# An antibody against the helical face of a DUF1249 protein

One lysine on this target's helical face meets both chains of the starting antibody: the heavy chain offers it a backbone hydrogen bond, the light chain a salt bridge. The target is a DUF1249 domain-containing protein from a Gammaproteobacteria bacterium, and the binder is an antibody Fv. All structures and changes in binding here are predicted, with nothing measured.

Target: MQSNYQFKLLNFNHLMQLYETNYCMIIRLLREKSMNKKPTSIKFSNHTLHYEPVSESKYTSIFKLYYKYWNDSSCNGEYHIKPHLIFTLYKDAKILDVQSLSQHQKFEDSINNKIKINLSIFKWLKSIISKPYIFQ

Starting design: VH: DVQLKQSGPGLVQPSQSLSITCTVSGFSLTSYAVHWVRQSPGKGLEWLGVIESNGRTYYNAAFISRLTISKDNSKSQVFFKMNSLQANDTGIYYCGRDGDDLVIDYWGQGTSVTVSS VL: DIQMTQTTSSLSASLGDRVTISCRASQDVLMDANWYQQKPDGTVKLLIYYAFVLQSGVPSRFSGSGSGTDYSLTISNLEQEDIATYFCQQGYRYPWTFGGGTKLEIK

A model of the two together, with the target as the first chain:
């Protein structure tokens, strides 16, 4: 029972740490991949990473970052887009915020759910940064 | 139940090659990467390289000239081969699974390797 | 290469104690620090990843913290089975690198 109070405080600190860490990760990704003011795409072996700027202001940048990949499991094949997210980079606070683009699937407000989402974003950004790209 | 089981020689003569087979169960090599790490008295734990789910490999630059990692997905086996062993290559060699977390979450039991004349 | 440093090579503590093991990276690793337990028989397990995330199946008496260059592993309510060597590792950049280890003994 007393660990529950410490868990809640640790969770808030971890969430803030994830917001700040994901900011640093995205800044590194955008710089290393030359993703700045234009829509950009980078090809992997079986999918393409897309950067799509949405708006830019003095203190914020809003953009989409997603994979576009070919799915051969359907009879005709088709492209799929994942994830369905929008990113807000708060330059003055040095944090990254992430929201769902789906109106039927909003992120829950709980700290635990926000931690899970931002851990998933951290893993995803790490995978993009750590993998070398090969043009085909 | 995730397991990585290692086989290979315990004693190797100088300048010979080391071969270790890591046989995996409870997961598919088409979905998970496998890393290799060794532990030696002089240098502690050292990351040697990785084979990714798609077959791509990355090697520690210190070993790239003599190390080959390969796999057979259908046999659930990852193969580690290192050439030109010397006395300072003595140690314990581990394979380890890397999933979506980009971290080694399950380790093999280790293969003790002694390089002596 | 990023160097990971554990300045304490061995640590002695009593059952029920709280112990903290420190690790310092030679540069910012952006939370990409993991902790492993190596038992005396050579068995290695992941305990903590991404600085603070507890691996499934690991007792909650283990916890991790830190950011930037400074990371720590805390074991509360020390038990006999916790006799092991503990290693930190950075996963931020290849080659992945490990700390020198901290051997924990129960007195």

Numbering runs sequentially along each chain. Antibody residues are marked heavy or light, and unmarked residues, such as that lysine, Lys126, are the target's. Each trial is compared with the working design, the best so far.

## The light chain, from the helices to Arg28

Following heavy p.Tyr58Trp and light p.Leu30Gly/p.Tyr50Leu, the antibody is predicted to bind much more weakly. Originally, heavy Tyr58 rests on Pro132, light Leu30 on Cys24 and Met25, and light Tyr50 on Phe122 and Lys123. Shrinking both light side chains may remove useful surface, but the variant cannot be placed reliably enough to tell.

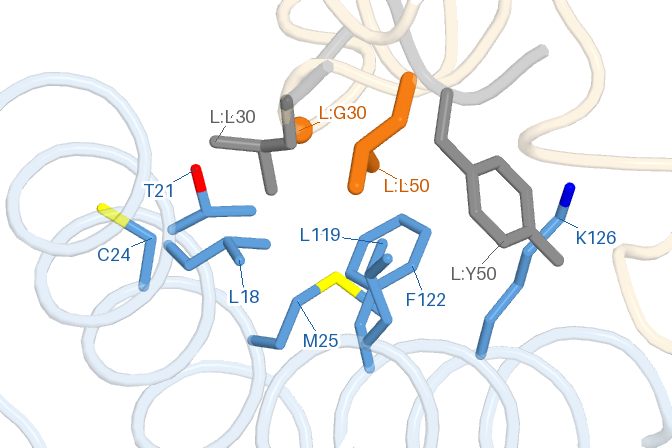
Light p.Tyr50Leu/p.Leu30Gly near Cys24, Met25 and Phe122, with old side chains gray, new ones orange and target residues blue. Dashes in these pictures mark polar contacts in a single prediction; a bond that most other predictions lack is treated as absent in the text.

Assuming the binder acquires light p.Leu30Ile/p.Val53Lys/p.Tyr92Ile, the complex is expected to be far less stable. Light Val53 lies against Leu119, an unlikely partner for a charge, and isoleucine cannot reproduce light Tyr92's hydrogen bond to Arg28. These remain guesses, since the binding geometry is again uncertain. The starting design stays.

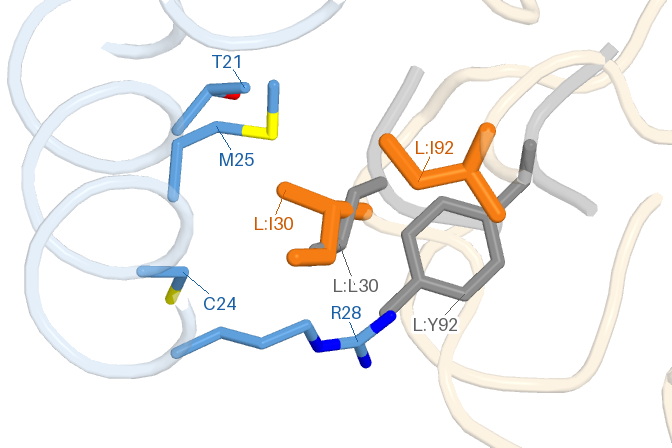
Light p.Leu30Ile/p.Tyr92Ile beside Cys24, Met25 and Arg28.

Taken together, heavy p.Asn54Asp and light p.Tyr49Trp/p.Tyr92Asp appear to favor binding in the model, and become the working design. Light Asp92 forms a salt bridge with Arg28, while light Trp49, in the framework, reaches Leu119 and Lys123 where tyrosine had no lasting contact. Heavy position 54 loses a faint touch on Ser45. The antibody shifts, and light Tyr50 leaves Lys123 to lie against Leu18 and hydrogen-bond to Thr21 and the Gln17 backbone. Charge pairing and added aromatic surface could both contribute.

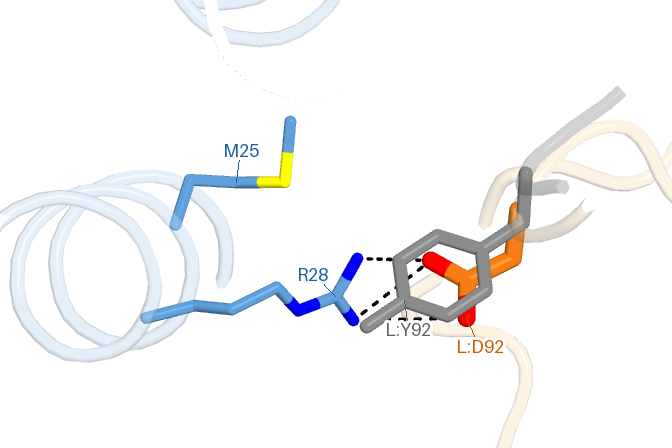
Light p.Tyr92Asp with Met25 and Arg28.

## The CDR3 loops

Heavy p.Leu102Asp with light p.Arg93Tyr seems to hurt predicted binding badly. Heavy Asp102 trades a backbone hydrogen bond to Lys126 for a salt bridge, and light Tyr93 hydrogen-bonds to Arg28, removing a close pairing of positive charges. Both look attractive locally, but the antibody moves. Light Asp32 loses its packing against Lys126, light Tyr50 its Gln17 bond and light Val53 its hold on Leu119. New contacts with Tyr5 apparently do not compensate.

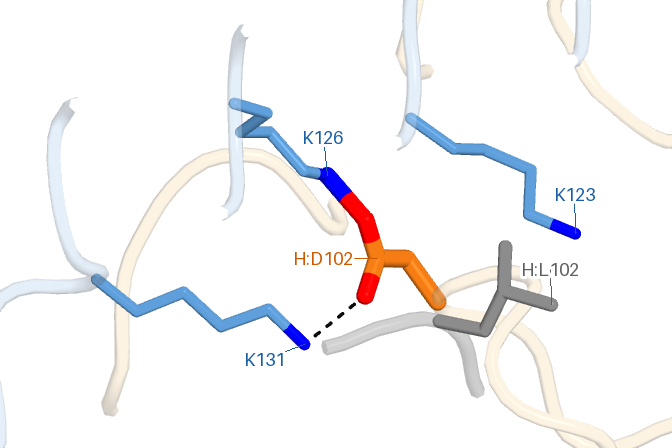
Heavy p.Leu102Asp among Lys123, Lys126 and Lys131.

The variant with heavy p.Asp100Ser and light p.Asp92Phe brings a predicted affinity loss. Light Phe92 only grazes Arg28, where aspartate made a salt bridge. Heavy Ser100 brushes Lys123, and heavy Leu102 gains contact with Phe122. The missing charge pair is the likeliest cause.

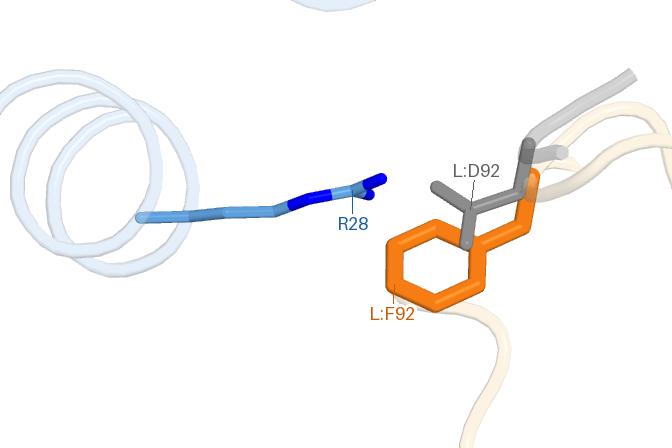
Light p.Asp92Phe opposite Arg28.

Following light p.Tyr94Leu, the antibody is expected to bind about as strongly as before. The tyrosine had no persistent partner and leucine merely skims Ser130, suggesting a peripheral position. Light Gly66 loses its backbone hydrogen bond to Gln17, and the replacement is not kept.

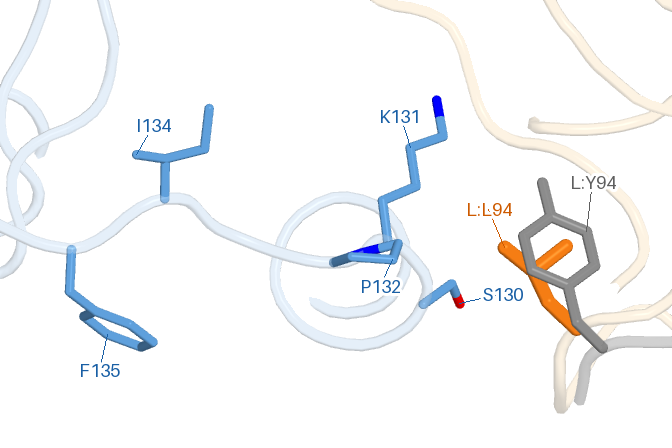
Light p.Tyr94Leu near Ser130, Lys131 and Pro132.

With heavy p.Tyr58Asp/p.Leu102Asp and light p.Arg93Lys, the modelled complex is less stable. Heavy position 58 loses its slight contact with Lys131, and light Lys93 keeps a positive charge near Arg28. Heavy Asp102 again pairs with Lys126, the antibody again shifts, and light Asp32 again stops nestling against that lysine. The added aspartate may disturb an arrangement that already suits Lys126.

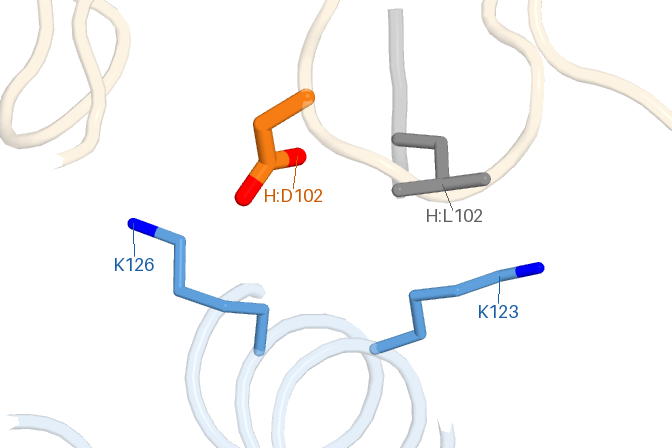
Heavy p.Leu102Asp beside Lys123 and Lys126.

## Gln17 and the Lys131 loop

Taken on its own, light p.Met31Ser appears to favor predicted binding and joins the working design. Methionine simply leaned on Gln17, whereas serine keeps that contact and adds a hydrogen bond. A small hydroxyl probably suits the glutamine's amide better. Farther away, heavy Asp100 settles against Lys123, heavy Asp101 pairs with Lys131 and heavy Leu102 meets Phe122, so the benefit may extend beyond one bond.

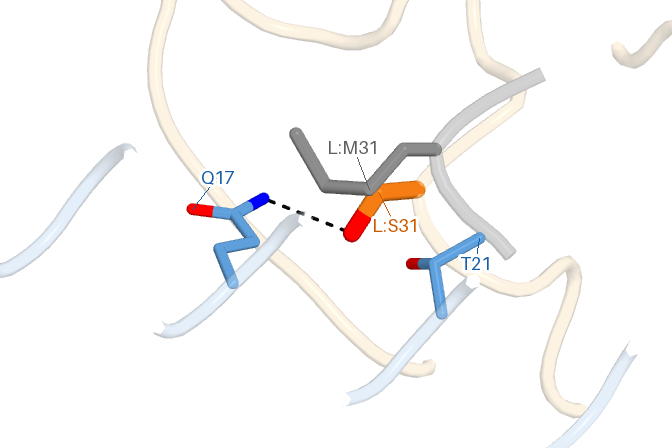
Light p.Met31Ser next to Gln17 and Thr21.

Heavy p.Arg56Asp/p.Tyr58Arg seems to help computed binding, and both are carried forward. In CDR-H2, heavy Arg56 had no regular partner and heavy Tyr58 only brushed Lys131. Now heavy Asp56 makes a salt bridge with Lys131, and heavy Arg58 hydrogen-bonds to the Ser130 backbone. Heavy Asp101 leaves Lys131 and takes over Lys123 from heavy Asp100. Giving each lysine its own acidic partner plausibly helps, though the replacements are not tested separately.

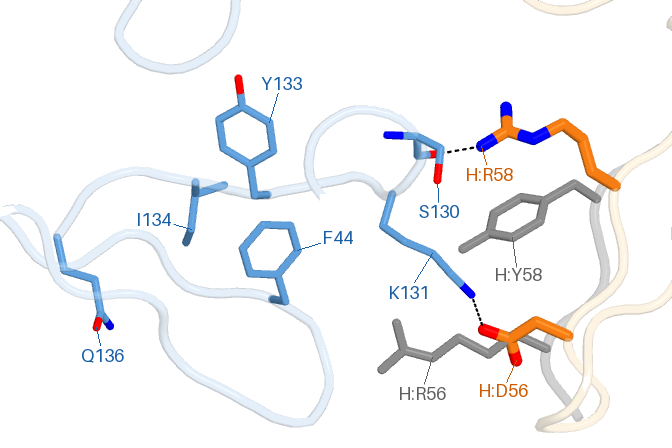
Heavy p.Arg56Asp/p.Tyr58Arg near Ser130 and Lys131.

## Light CDR2 and the heavy loops

Combining heavy p.Asp56Thr with light p.Phe52Leu/p.Leu54Ile gives a large predicted affinity loss. Threonine gives up the Lys131 salt bridge. Light Phe52 spanned Leu10, His14 and Gln17, but leucine reaches only His14, and light Ile54 loosens the contact with Gln6. Both chains lose grip, which may explain the size of the drop.

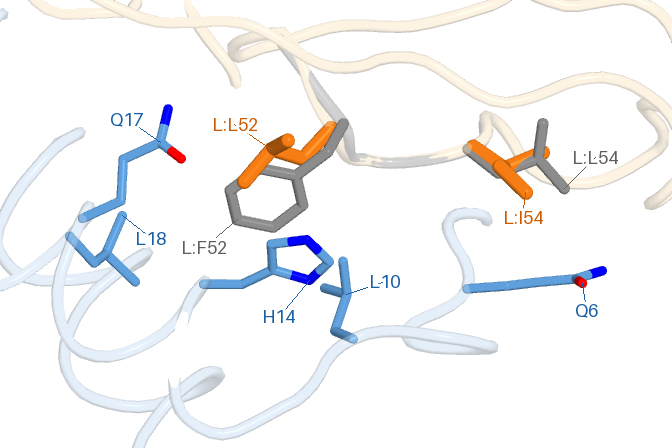
Light p.Phe52Leu/p.Leu54Ile with Gln6, Leu10, His14 and Gln17.

Following heavy p.Arg58Leu and light p.Tyr50Val/p.Leu54Phe, binding is predicted to weaken. Light Tyr50 touched Leu18, Thr21, Leu119 and Phe122 and hydrogen-bonded to Gln17 and Thr21, while valine retains only Phe122. Heavy Leu58 drops the Ser130 bond, and heavy Asp56 loses Lys131. Light Phe54 adds contact with Leu9 and a backbone bond to Gln6, but the losses seem to outweigh this.

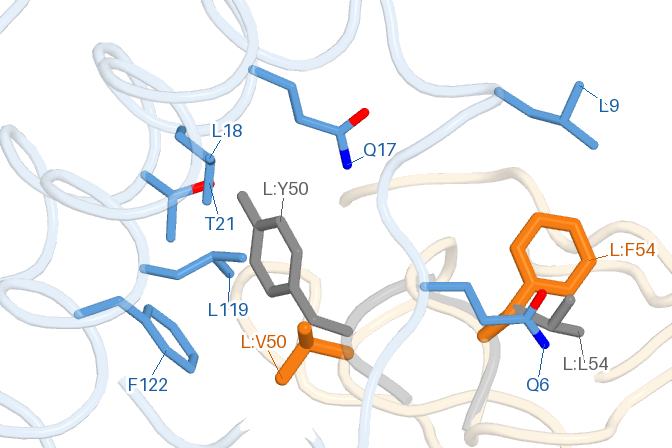
Light p.Tyr50Val/p.Leu54Phe with Gln6, Leu9, Leu18, Thr21 and Phe122.

If the binder acquires heavy p.Leu102Phe and light p.Tyr50Arg/p.Ser56Leu, the computed complex becomes much less stable. Light Arg50 keeps Phe122 and the Thr21 bond but abandons Gln17, Leu18 and Leu119. A charged chain is probably a poor substitute for a ring on this largely hydrophobic patch. Heavy Phe102 gains Lys123 but loses the backbone bond to Lys126, and light position 56 loses its marginal touch on Gln6.

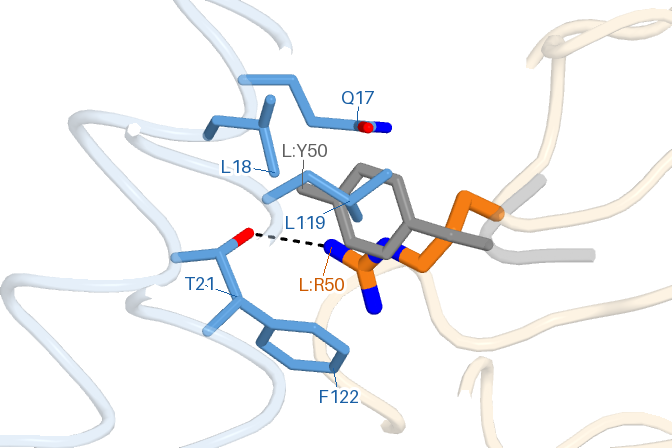
Light p.Tyr50Arg among Gln17, Leu18, Thr21, Leu119 and Phe122.

As a set, heavy p.Asp101Phe/p.Leu102Asp and light p.Trp49Tyr appear to disfavor binding in the prediction. Heavy Phe101 covers Leu119, Phe122 and Lys123, while heavy Asp100 inherits the Lys123 salt bridge. Heavy Asp102 pairs with Lys126 but gives up leucine's backbone bond and its Ser127 contact. Light Tyr49 no longer reaches Leu119 or Lys123, so losing either the tryptophan or the leucine could be responsible.

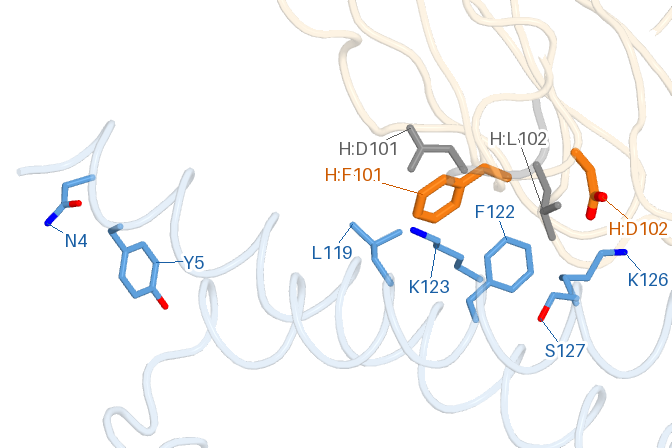
Heavy p.Asp101Phe/p.Leu102Asp beside Leu119, Phe122, Lys123 and Lys126.

## Around Gln17 and light CDR3

Light p.Ser31Arg/p.Arg93Lys seems to hurt modelled binding. Light Arg31 keeps serine's interactions with Gln17 and adds hydrogen bonds to its backbone and to Thr21, plus a salt bridge with Glu20. Light Lys93 remains close to Arg28, and light Gly66 loses its Gln17 bond. That bond also vanished harmlessly with light p.Tyr94Leu, so the contacts do not explain this result.

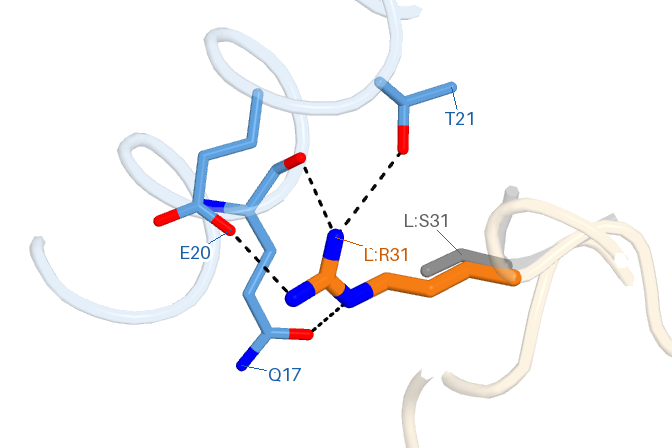
Light p.Ser31Arg with Gln17, Glu20 and Thr21.

For light p.Phe52Leu/p.Tyr94His, the prediction is an affinity loss. Light Leu52 again holds only His14, giving up Leu10 and Gln17, while light His94 loses a glancing contact with Ser130. Since light position 94 tolerated leucine, the missing phenylalanine ring is the stronger suspect.

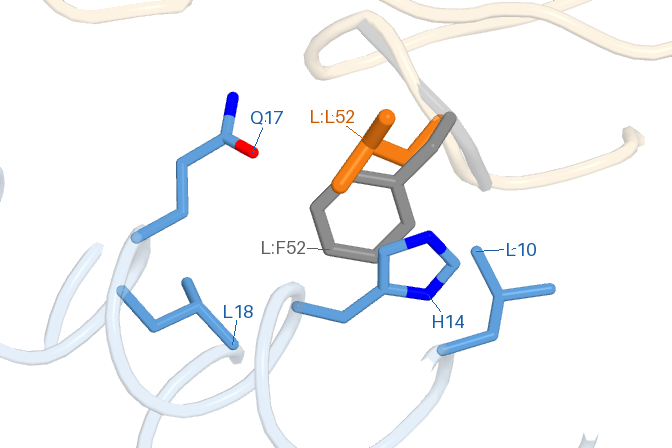
Light p.Phe52Leu facing Leu10, His14, Gln17 and Leu18.

## The whole interface

The best design carries heavy p.Asn54Asp/p.Arg56Asp/p.Tyr58Arg and light p.Met31Ser/p.Tyr49Trp/p.Tyr92Asp. It is predicted to bind far better than the start, with a confidently modelled interface.

Final design: VH: DVQLKQSGPGLVQPSQSLSITCTVSGFSLTSYAVHWVRQSPGKGLEWLGVIESDGDTRYNAAFISRLTISKDNSKSQVFFKMNSLQANDTGIYYCGRDGDDLVIDYWGQGTSVTVSS VL: DIQMTQTTSSLSASLGDRVTISCRASQDVLSDANWYQQKPDGTVKLLIWYAFVLQSGVPSRFSGSGSGTDYSLTISNLEQEDIATYFCQQGDRYPWTFGGGTKLEIK

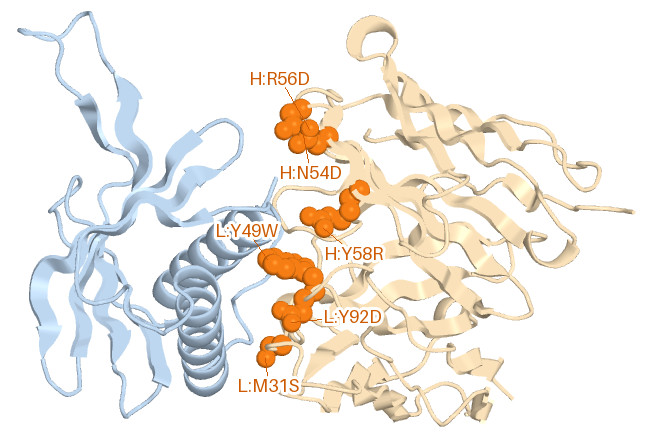
The final complex, with the target pale blue, the binder pale orange and side chains that differ from the start as orange spheres.

The predictions favor aromatic side chains across the helices: light Trp49 on Leu119 and Lys123, light Tyr50 between Leu18 and Phe122 with its hydrogen bonds to Gln17 and Thr21, and light Phe52 over Leu10 and His14. Nearby, they prefer a small hydrogen-bonding serine at light position 31, facing Gln17.

Around that core, they favor acids matched to the target's basic residues: light Asp92 for Arg28, light Asp32 for Lys126, heavy Asp101 for Lys123, and heavy Glu52, Asp54 and Asp56 for Lys131. Heavy Arg58 secures the Ser130 backbone, while heavy Leu102 lies along Lys126 and Ser127.

The modelled results caution against giving up the light-chain rings or the salt bridges to Arg28 and Lys131. They also discourage adding charge just because a partner is near: aspartate at heavy 102 and arginine at light 31 form salt bridges, yet appear only in variants predicted to bind more weakly. Most of this evidence comes from combined replacements, and light Ser31 is the only gain shown in isolation.